# Swapping residues in an antibody against a HicB-like antitoxin

The surface this antibody Fv covers runs from a helix, across loops, to the strands of a bacterial HicB-like antitoxin domain. It mixes hydrophobic side chains with charged ones and exposed backbone.

Target sequence: MPKSPTGFSLAIEYFREEDGRWLADIAALPGVTAYGRTRKQATAAVQALALRLIADRLEHGETVPGPMNVSFIAA

Starting antibody: VH: QVQLQESGAELVRPGASVKLSCKASGYTFAIYTMNWVKQRPGQGLEWIGNILTYRGIINYNQKFKDKATLTVDKSSNTAYIQLSSPTSEDSAVYYCTRPGAEGQYWGQGTTLTVSA VL: DIQLTQSPALMSASPGEKVTMTCSASSSVLYIYWYQQKPRSSPKPWIYLTSNLESGVPARFSGSGSGTSYSLTISSMEAEDAATYYCQQYKGRRLTFGGGTKLELK

Predicted structure:
């Protein structure tokens, strides 16, 4: 099977609510959704929630999506 | 270890409001959605709604929006469902569930019996 | 709101038979989860992300599908497989369950 040097990708789905809010949802991480007045705001919120959730799962020994590749660049 | 410990079985009279609890441990309570699911004897699973503590957002199945009220107490890591004006139709097992990568974590269920 | 329709509602199988049950979604979904439930027990996660078996699930189980059409298959029925199976999806913060397929030992 081919290897991915970047690990895994999490697709974001977008929906428009009746009140005009944007909903962003990551189906591969059940329960990870967020609202925003704009699509950009919903995206940022759902990304932040996903990162918090993945960090929490790592800290507590829960399963996370595939191998992760994270780079930190020294200034 | 994720654990969801639900309150004990309840026997109530019709119309007497009842509040069921789900105490969570083994994870950061505030950032996960808590779902509530109803199952009547011999019947299927019905999603009631969920609450996302991180943003204070509550989402109800339309069928239950006038029946159920979902709340949380972050200081005790406990989620609650309150059922207004219970009838025999509300007699069921109530589960709390938390999403995980491999499906939902389930509480053991609370049996509610609404007597005639 | 997405509706999940499971078929058949009730089925029987003899030991060794192949069993297939279906879960149809009213609109396209990305993933389906399956749960096994026996009487007086909470539902147990069984198959996640459409095709991945939970730890401890026998290899005779498999899940497949995409879009609106999904299935759970048991390659060779065993007595312990008699249970009710529910499919579930999670989209837009809303959980939806199918009505269940009750599988009985013939």
């Amino acid at each position: 099977m081919p290897k991915s040097p970047t690990g895994f990708s999490l697709a974001i789905e977008y929906f428009r609510e009746e009140d005009g809010r944007w909903l962003a949802d990551i189906a591969a991480l059940p329960g990870v959704t967020a609202y925003g007045r704009t699509r950009k705001q919903a995206t940022a919120a759902v990304q932040a929630l996903a990162l918090r959730l993945i960090a929490d799962r790592l800290e507590h020994g829960e399963t996370v999506p595939g191998p992760m590749n994270v780079s930190f660049i020294a200034a | 270890q994720v654990q969801l410990q639900e309150s004990g079985a309840e026997l109530v009279r019709p119309g007497a409001s009842v509040k069921l609890s789900c105490k969570a441990s083994g994870y950061t309570f505030a950032i996960y959605t808590m779902n509530w699911v109803k199952q009547r004897p011999g019947q299927g699973l019905e999603w009631i709604g969920n609450i996302l503590t991180y943003r204070g957002i509550i989402n109800y199945n339309q069928k239950f929006k006038d029946k159920a009220t979902l709340t949380v107490d972050k200081s005790s890591n406990t989620a609650y469902i309150q059922l207004s004006s219970p009838t025999s139709e509300d007699s069921a097992v109530y589960y709390c569930t938390r999403p995980g990568a491999e499906g939902q974590y389930w509480g053991q269920g609370t049996t509610l019996t609404v007597s005639a | 709101d997405i509706q999940l329709t499971q078929s058949p509602a009730l089925m029987s199988a003899s030991p060794g038979e192949k069993v297939t049950m279906t879960c149809s979604a009213s609109s396209s979904v990305l993933y389906i989860y399956w749960y096994q439930q026996k009487p007086r027990s909470s539902p147990k996660p069984w198959i996640y992300l459409t095709s991945n078996l939970e730890s401890g699930v026998p290899a005779r189980f498999s899940g497949s599908g995409s879009g609106t059409s999904y299935s759970l298959t048991i390659s060779s029925m065993e007595a312990e497989d008699a249970a009710t199976y529910y499919c579930q999806q999670y989209k837009g913060r809303r959980l939806t369950f199918g009505g269940g397929t009750k599988l009985e030992l013939k």

Every structure and effect described here comes from computation, not measurement. Antibody residues are marked VH or VL and numbered sequentially along each chain, and unmarked residues are the target's. Each variant is built on and compared with the parent, the best design so far.

## 1. CDR-H1

VH T28 hydrogen-bonds to D56, VH I31 lies against R52, L53 and D56, and VH Y32 contacts L53 and R57 while also bonding to D56. Do VH T28K, I31M and Y32L compromise predicted binding?

Yes, severely, and no reliable complex emerges. Removing both hydroxyls that can bond to D56 is a plausible cause, though no swap is isolated.

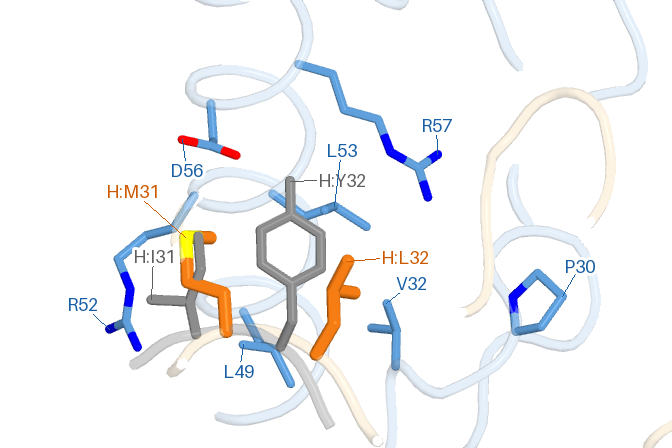
VH I31M and Y32L near R52, L53, D56 and R57, with old side chains gray, new ones orange and target residues blue. These views use one predicted model apiece and draw its polar contacts as dashes; the discussion ignores those that don't recur across predictions.

## 2. The end of CDR-H3

VH Y105 rests against E62 and hydrogen-bonds to it. Does VH Y105L leave the target more firmly bound in the model?

No, less firmly. Leucine hardly reaches E62, and VH Y54 loses its packing against R52. The larger ring probably helps seat this edge of the interface.

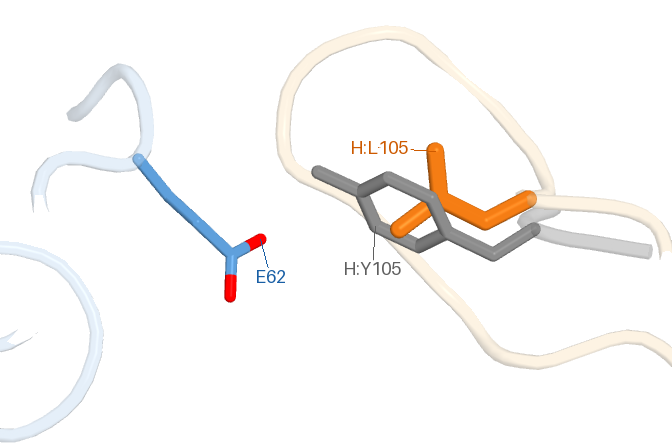
VH Y105L beside E62.

## 3. CDR-H1, H3 and L1

VH G26 grazes H60 and E62, VH P99 sits against P30, and VL L30 against A27. Do VH G26R, VH P99I and VL L30M favour or disfavour predicted binding?

Neither, so the parent stays. Methionine adds contacts with A11 and E13, but isoleucine only brushes P30, arginine only brushes H60, and VH Y105 loses its hydrogen bond. Gains and losses may cancel.

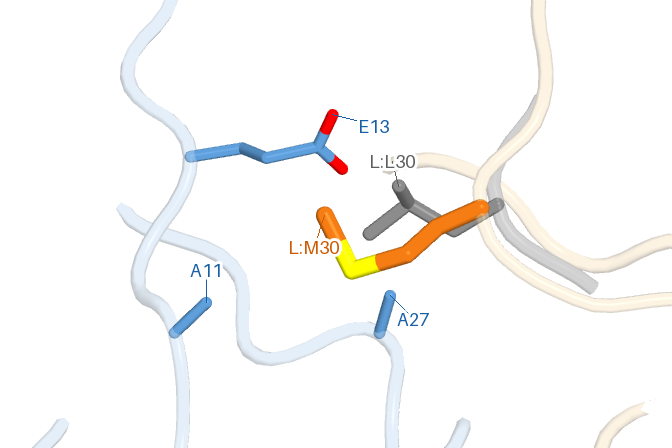
VL L30M with A11, E13 and A27.

## 4. CDR-H3 and L3

VH R98 forms a salt bridge with E62, close to the like-charged R57, and VL K91 lies on F15. Which is predicted to bind more tightly, the parent or a variant with VH R98K and VL K91Y?

The parent, by far. The variant finds no dependable binding position. Lysine may be a poor substitute for arginine's broad charged tip, or tyrosine may not fit near F15.

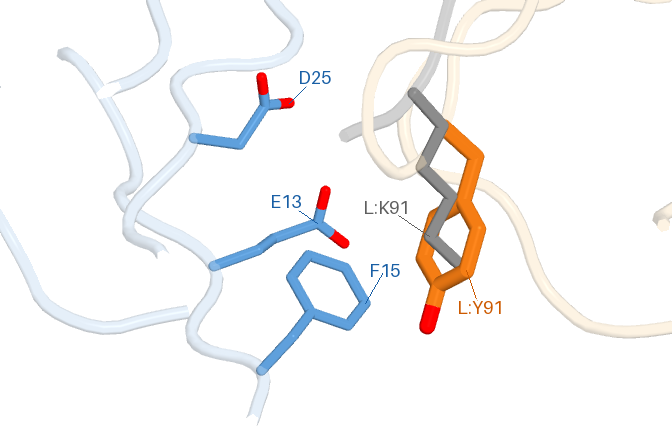
VL K91Y near E13, F15 and D25.

## 5. CDR-H1 and L3

VH I31 contacts R52, L53 and D56, VH T33 bonds to the G31 backbone, and VL K91 touches F15. With VH I31T, VH T33S and VL K91R, does the modelled antibody hold on as well?

Yes, about as well, and the parent is kept. Threonine packs only against L53 and serine loses the G31 bond, while arginine keeps F15 and forms a salt bridge with E13. That pairing may offset the losses.

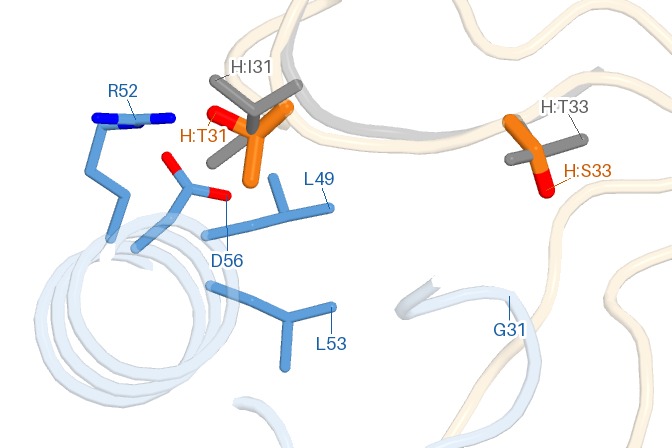
VH I31T and T33S near G31, R52, L53 and D56.

## 6. CDR-H2, H3 and L3

VH L52 skims T33 and L49, VH A101 contacts T63, and VL G92 skims L23 and D25. Which way does predicted binding move with VH L52I, VH A101K and VL G92V?

It hardly moves, and the parent stays. Isoleucine packs against T33 and valine against F15 and L23, but VH positions 101 and 102 both lose T63. The design seems to trade one patch for another.

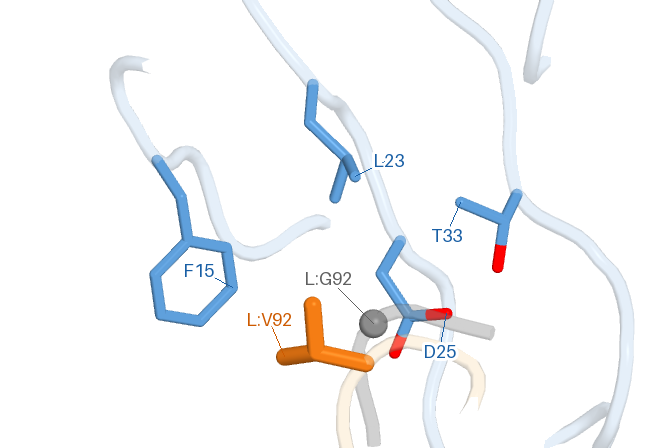
VL G92V with F15, L23, D25 and T33.

## 7. CDR-H1, H3 and L1

VH G26 lightly touches H60 and E62, VH G100 lightly touches P30 and R57, and VL Y33 packs against P30. Do VH G26L, VH G100P and VL Y33N compromise predicted binding?

Yes, badly, leaving no trustworthy complex to inspect. Proline restricts the backbone and removes its amide hydrogen, which could distort CDR-H3, while asparagine offers P30 less surface. Any of the swaps could be responsible.

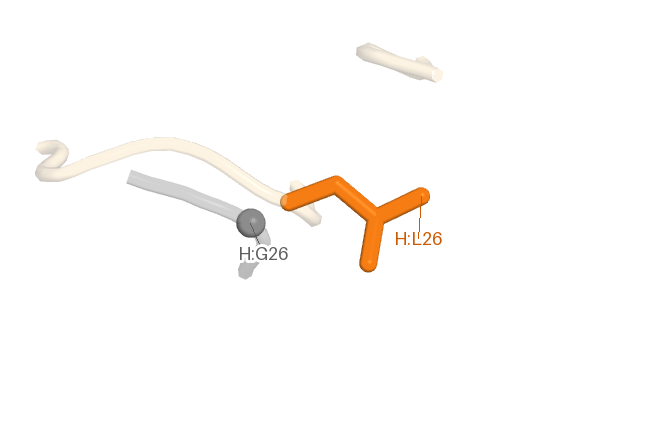
VH G26L, with no target residue close enough to be drawn.

## 8. CDR-H2

VH R55 makes only glancing contact with A45. Does VH R55F leave the target more firmly bound in the model?

Yes, more firmly, and this becomes the parent. Phenylalanine settles against A34, near A45 and L49, and the VL G92 backbone gains a hydrogen bond to T33. This nonpolar patch probably suits a ring better than a charge.

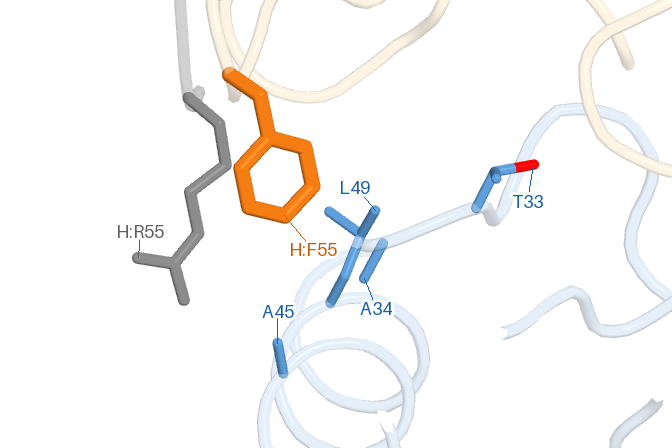
VH R55F with T33, A34, A45 and L49.

## 9. CDR-H3 and L3

VH G103 has no consistent contact. In this parent, VL R93 forms a salt bridge with E17, lies on L23 and bonds to Y35. Do VH G103S and VL R93G favour or disfavour predicted binding?

They favour it, and both carry forward. Neither new residue does more than brush the target, but VL K91 gains a salt bridge with E13 and VH T33 packs against G31. Removing the arginine may let the antibody settle differently, though serine's share is unknown.

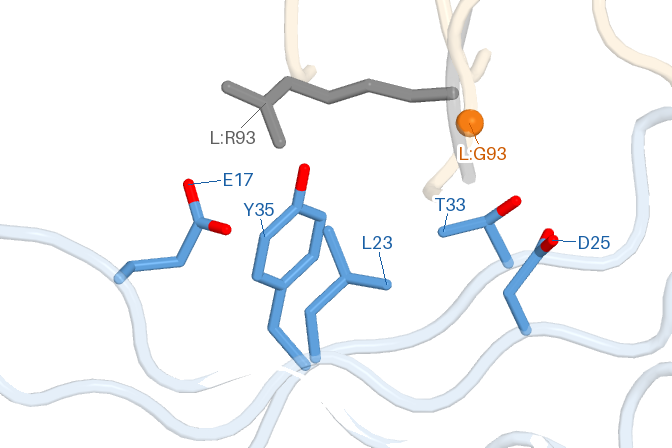
VL R93G near E17, L23, T33 and Y35.

## 10. CDR-H1, H3 and L1

VH T28 bonds to D56, VH S103 grazes E62 and T63, and VL Y33 packs against P30 and bonds to the A27 backbone. Which is predicted to bind more tightly, the parent or a variant with VH T28R, VH S103N and VL Y33D?

The parent, by a wide margin. Arginine forms salt bridges with D56 and E59, and asparagine bonds to the T63 backbone, but aspartate has no lasting contact and VL L49 leaves A28. Losing hold of this target loop may outweigh the new bonds.

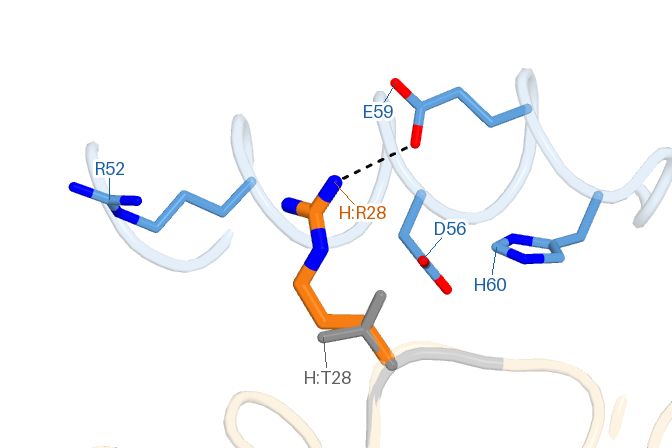
VH T28R with R52, D56, E59 and H60.

## 11. CDR-H1 and L1

VH T28 bonds to D56, and VL Y33 contacts P30 and bonds to A27. With VH T28I and VL Y33F, does the modelled antibody hold on as well?

No, less well. Isoleucine still touches D56 and phenylalanine still touches P30, but the hydrogen bonds at both positions disappear. Either loss could matter, since nonpolar contact cannot satisfy a polar partner.

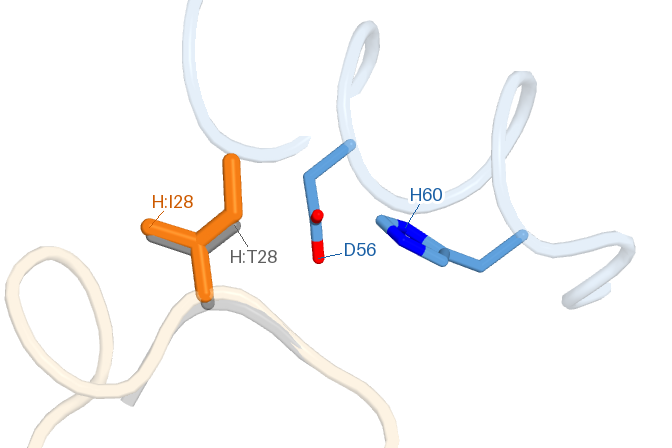
VH T28I beside D56 and H60.

## 12. The middle of CDR-H3

VH A101 now only brushes A28, P30 and R57. Which way does predicted binding move with VH A101L?

Downward, even though leucine packs against L29, R57, V64 and P65. The contacts do not explain the decline, and a larger footprint evidently guarantees nothing.

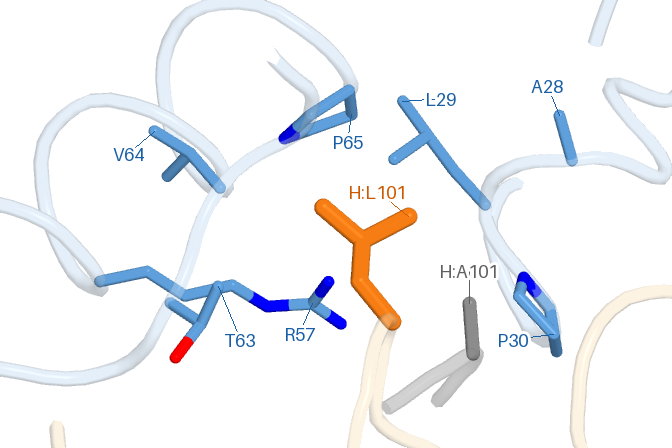
VH A101L among L29, R57, V64 and P65.

## 13. CDR-H2 and L3

VH I57 rests on Y35, and the VL G92 backbone bonds to D25. Do VH I57S and VL G92S compromise predicted binding?

Yes, they weaken it. Both contacts survive and VL S92 adds F15, but VL K91 loses its salt bridge with E13. That loss, or the smaller surface serine offers Y35, may be the cause.

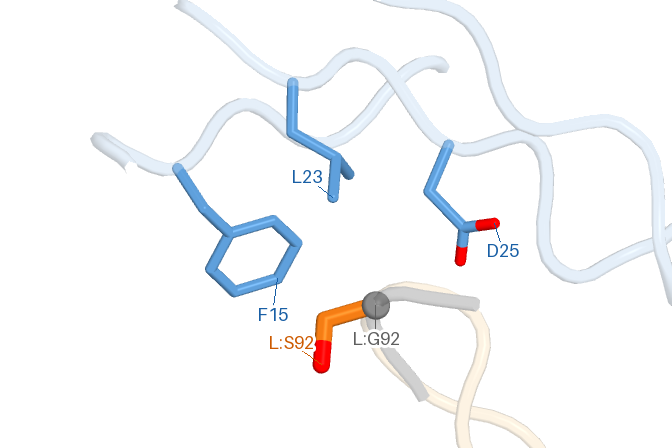
VL G92S with F15, L23 and D25.

## 14. CDR-H2, H3 and L3

VH F55 covers A34, A45 and L49, VH G100 grazes P30 and R57, and VL G93 grazes D25 and T33. Do VH F55R, VH G100D and VL G93R leave the target more firmly bound in the model?

No, far less firmly. VH R55 has no stable contact, and the aspartate sits near E62, where repulsion is likely. VL R93 regains E17, L23 and Y35, while VL K91 loses E13. Undoing earlier swaps probably compounds the charge conflict.

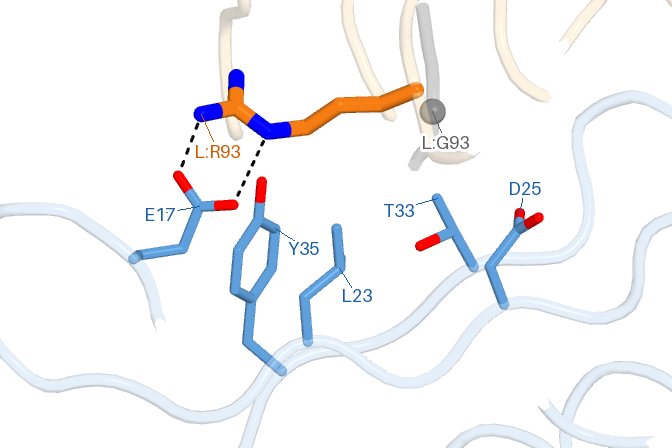
VL G93R near E17, L23, T33 and Y35.

## 15. CDR-H3 and L1

VH P99 and VL Y33 both contact P30, the tyrosine also bonds to A27, and VL L30 lies against E13 and A27. Do VH P99D, VL L30S and VL Y33R favour or disfavour predicted binding?

They favour it, and all three enter the parent. Serine hydrogen-bonds to E13, aspartate and arginine both keep P30, and VH G100 gains a backbone-to-backbone bond with P30. Replacing proline may free CDR-H3 to make that bond, but the credit cannot be divided. The tyrosine's bond to A27 is dispensable in this combination.

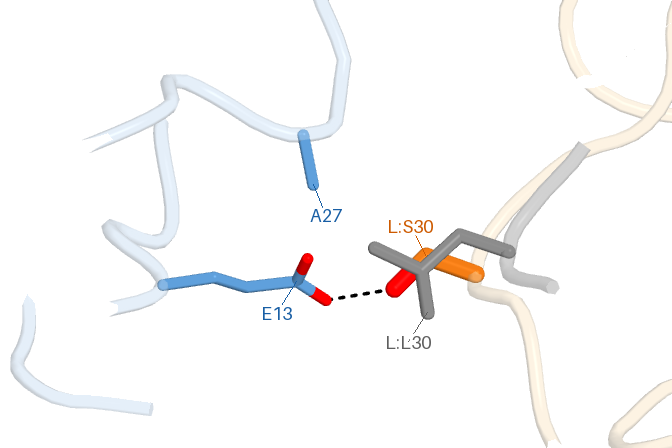
VL L30S with E13 and A27.

## 16. CDR-H2

VH F55 packs against A34, A45 and L49. Which is predicted to bind more tightly, the parent or VH F55Y?

They look equivalent, so phenylalanine stays. Tyrosine keeps the same packing and adds a hydrogen bond to the A45 backbone. The ring appears to do the useful work.

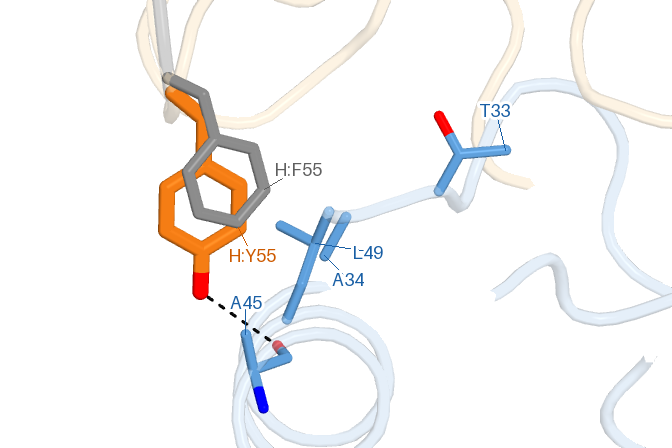
VH F55Y with T33, A34, A45 and L49.

## 17. CDR-H1 and H2

VH Y27 skims D56, H60 and E62, VH Y32 contacts L53 and R57 and bonds to D56, and VH L52 touches T33. With VH Y27R, Y32R and L52F, does the modelled antibody hold on as well?

No, far less well, with no credible complex. Arginine at VH 32 could repel R57, and the other swaps could disturb loop packing, but their effects cannot be separated.

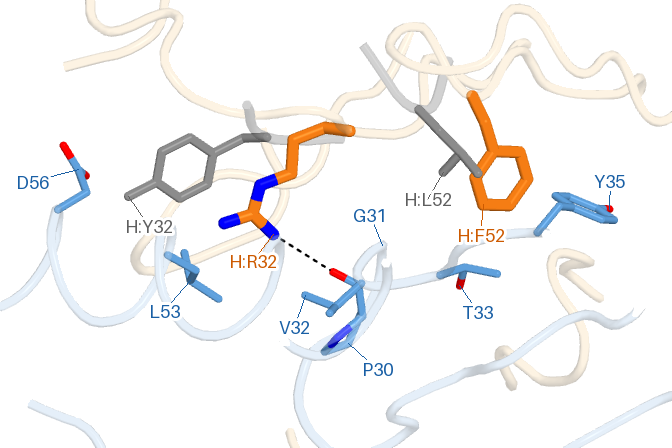
VH Y32R and L52F near T33, L53, D56 and R57.

## What this target wants

The best design is variant 15, which carries VH R55F, P99D and G103S with VL L30S, Y33R and R93G. Its interface is modelled with confidence, and it is predicted to bind far better than the start.

Final antibody: VH: QVQLQESGAELVRPGASVKLSCKASGYTFAIYTMNWVKQRPGQGLEWIGNILTYFGIINYNQKFKDKATLTVDKSSNTAYIQLSSPTSEDSAVYYCTRDGAESQYWGQGTTLTVSA VL: DIQLTQSPALMSASPGEKVTMTCSASSSVSYIRWYQQKPRSSPKPWIYLTSNLESGVPARFSGSGSGTSYSLTISSMEAEDAATYYCQQYKGGRLTFGGGTKLELK

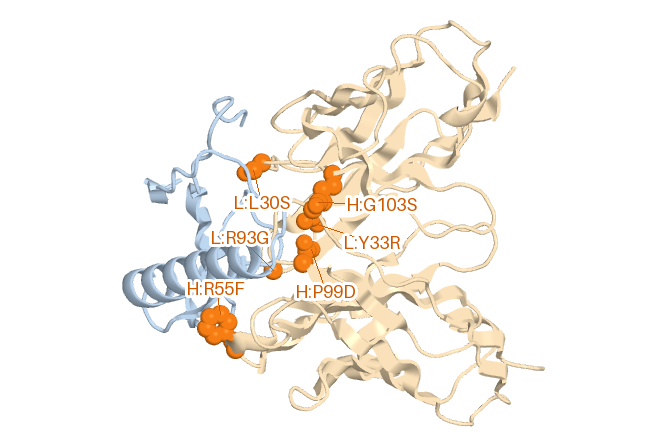
The final complex, with the target pale blue, the antibody pale orange and side chains that differ from the start as orange spheres.

The predictions most clearly favour an aromatic ring at VH 55 over A34, A45 and L49. Along the helix and beyond it, they favour keeping VH T28 and Y32 as hydrogen-bond partners for D56, VH Y54 against L49 and R52, and VH R98 and Y105 by E62.

Around P30, the preferred combination is VH D99, a glycine at VH 100 that bonds through its backbone, and VL R33, with VL Y90 packing alongside. Across the strands, it is a small polar residue at VL 30 for E13, a long basic one at VL 91 over F15, isoleucine at VH 57 on Y35, and glycine at VL 93. Most of these preferences rest on grouped swaps and are less certain.

The predictions argue against leucine at VH 101 or 105 and arginine at VH 55. More tentatively, they discourage replacing VH T28, Y32 or G100, or putting a short polar residue at VL 33. Extra contacts alone are a poor guide, since several variants gain them with no predicted benefit.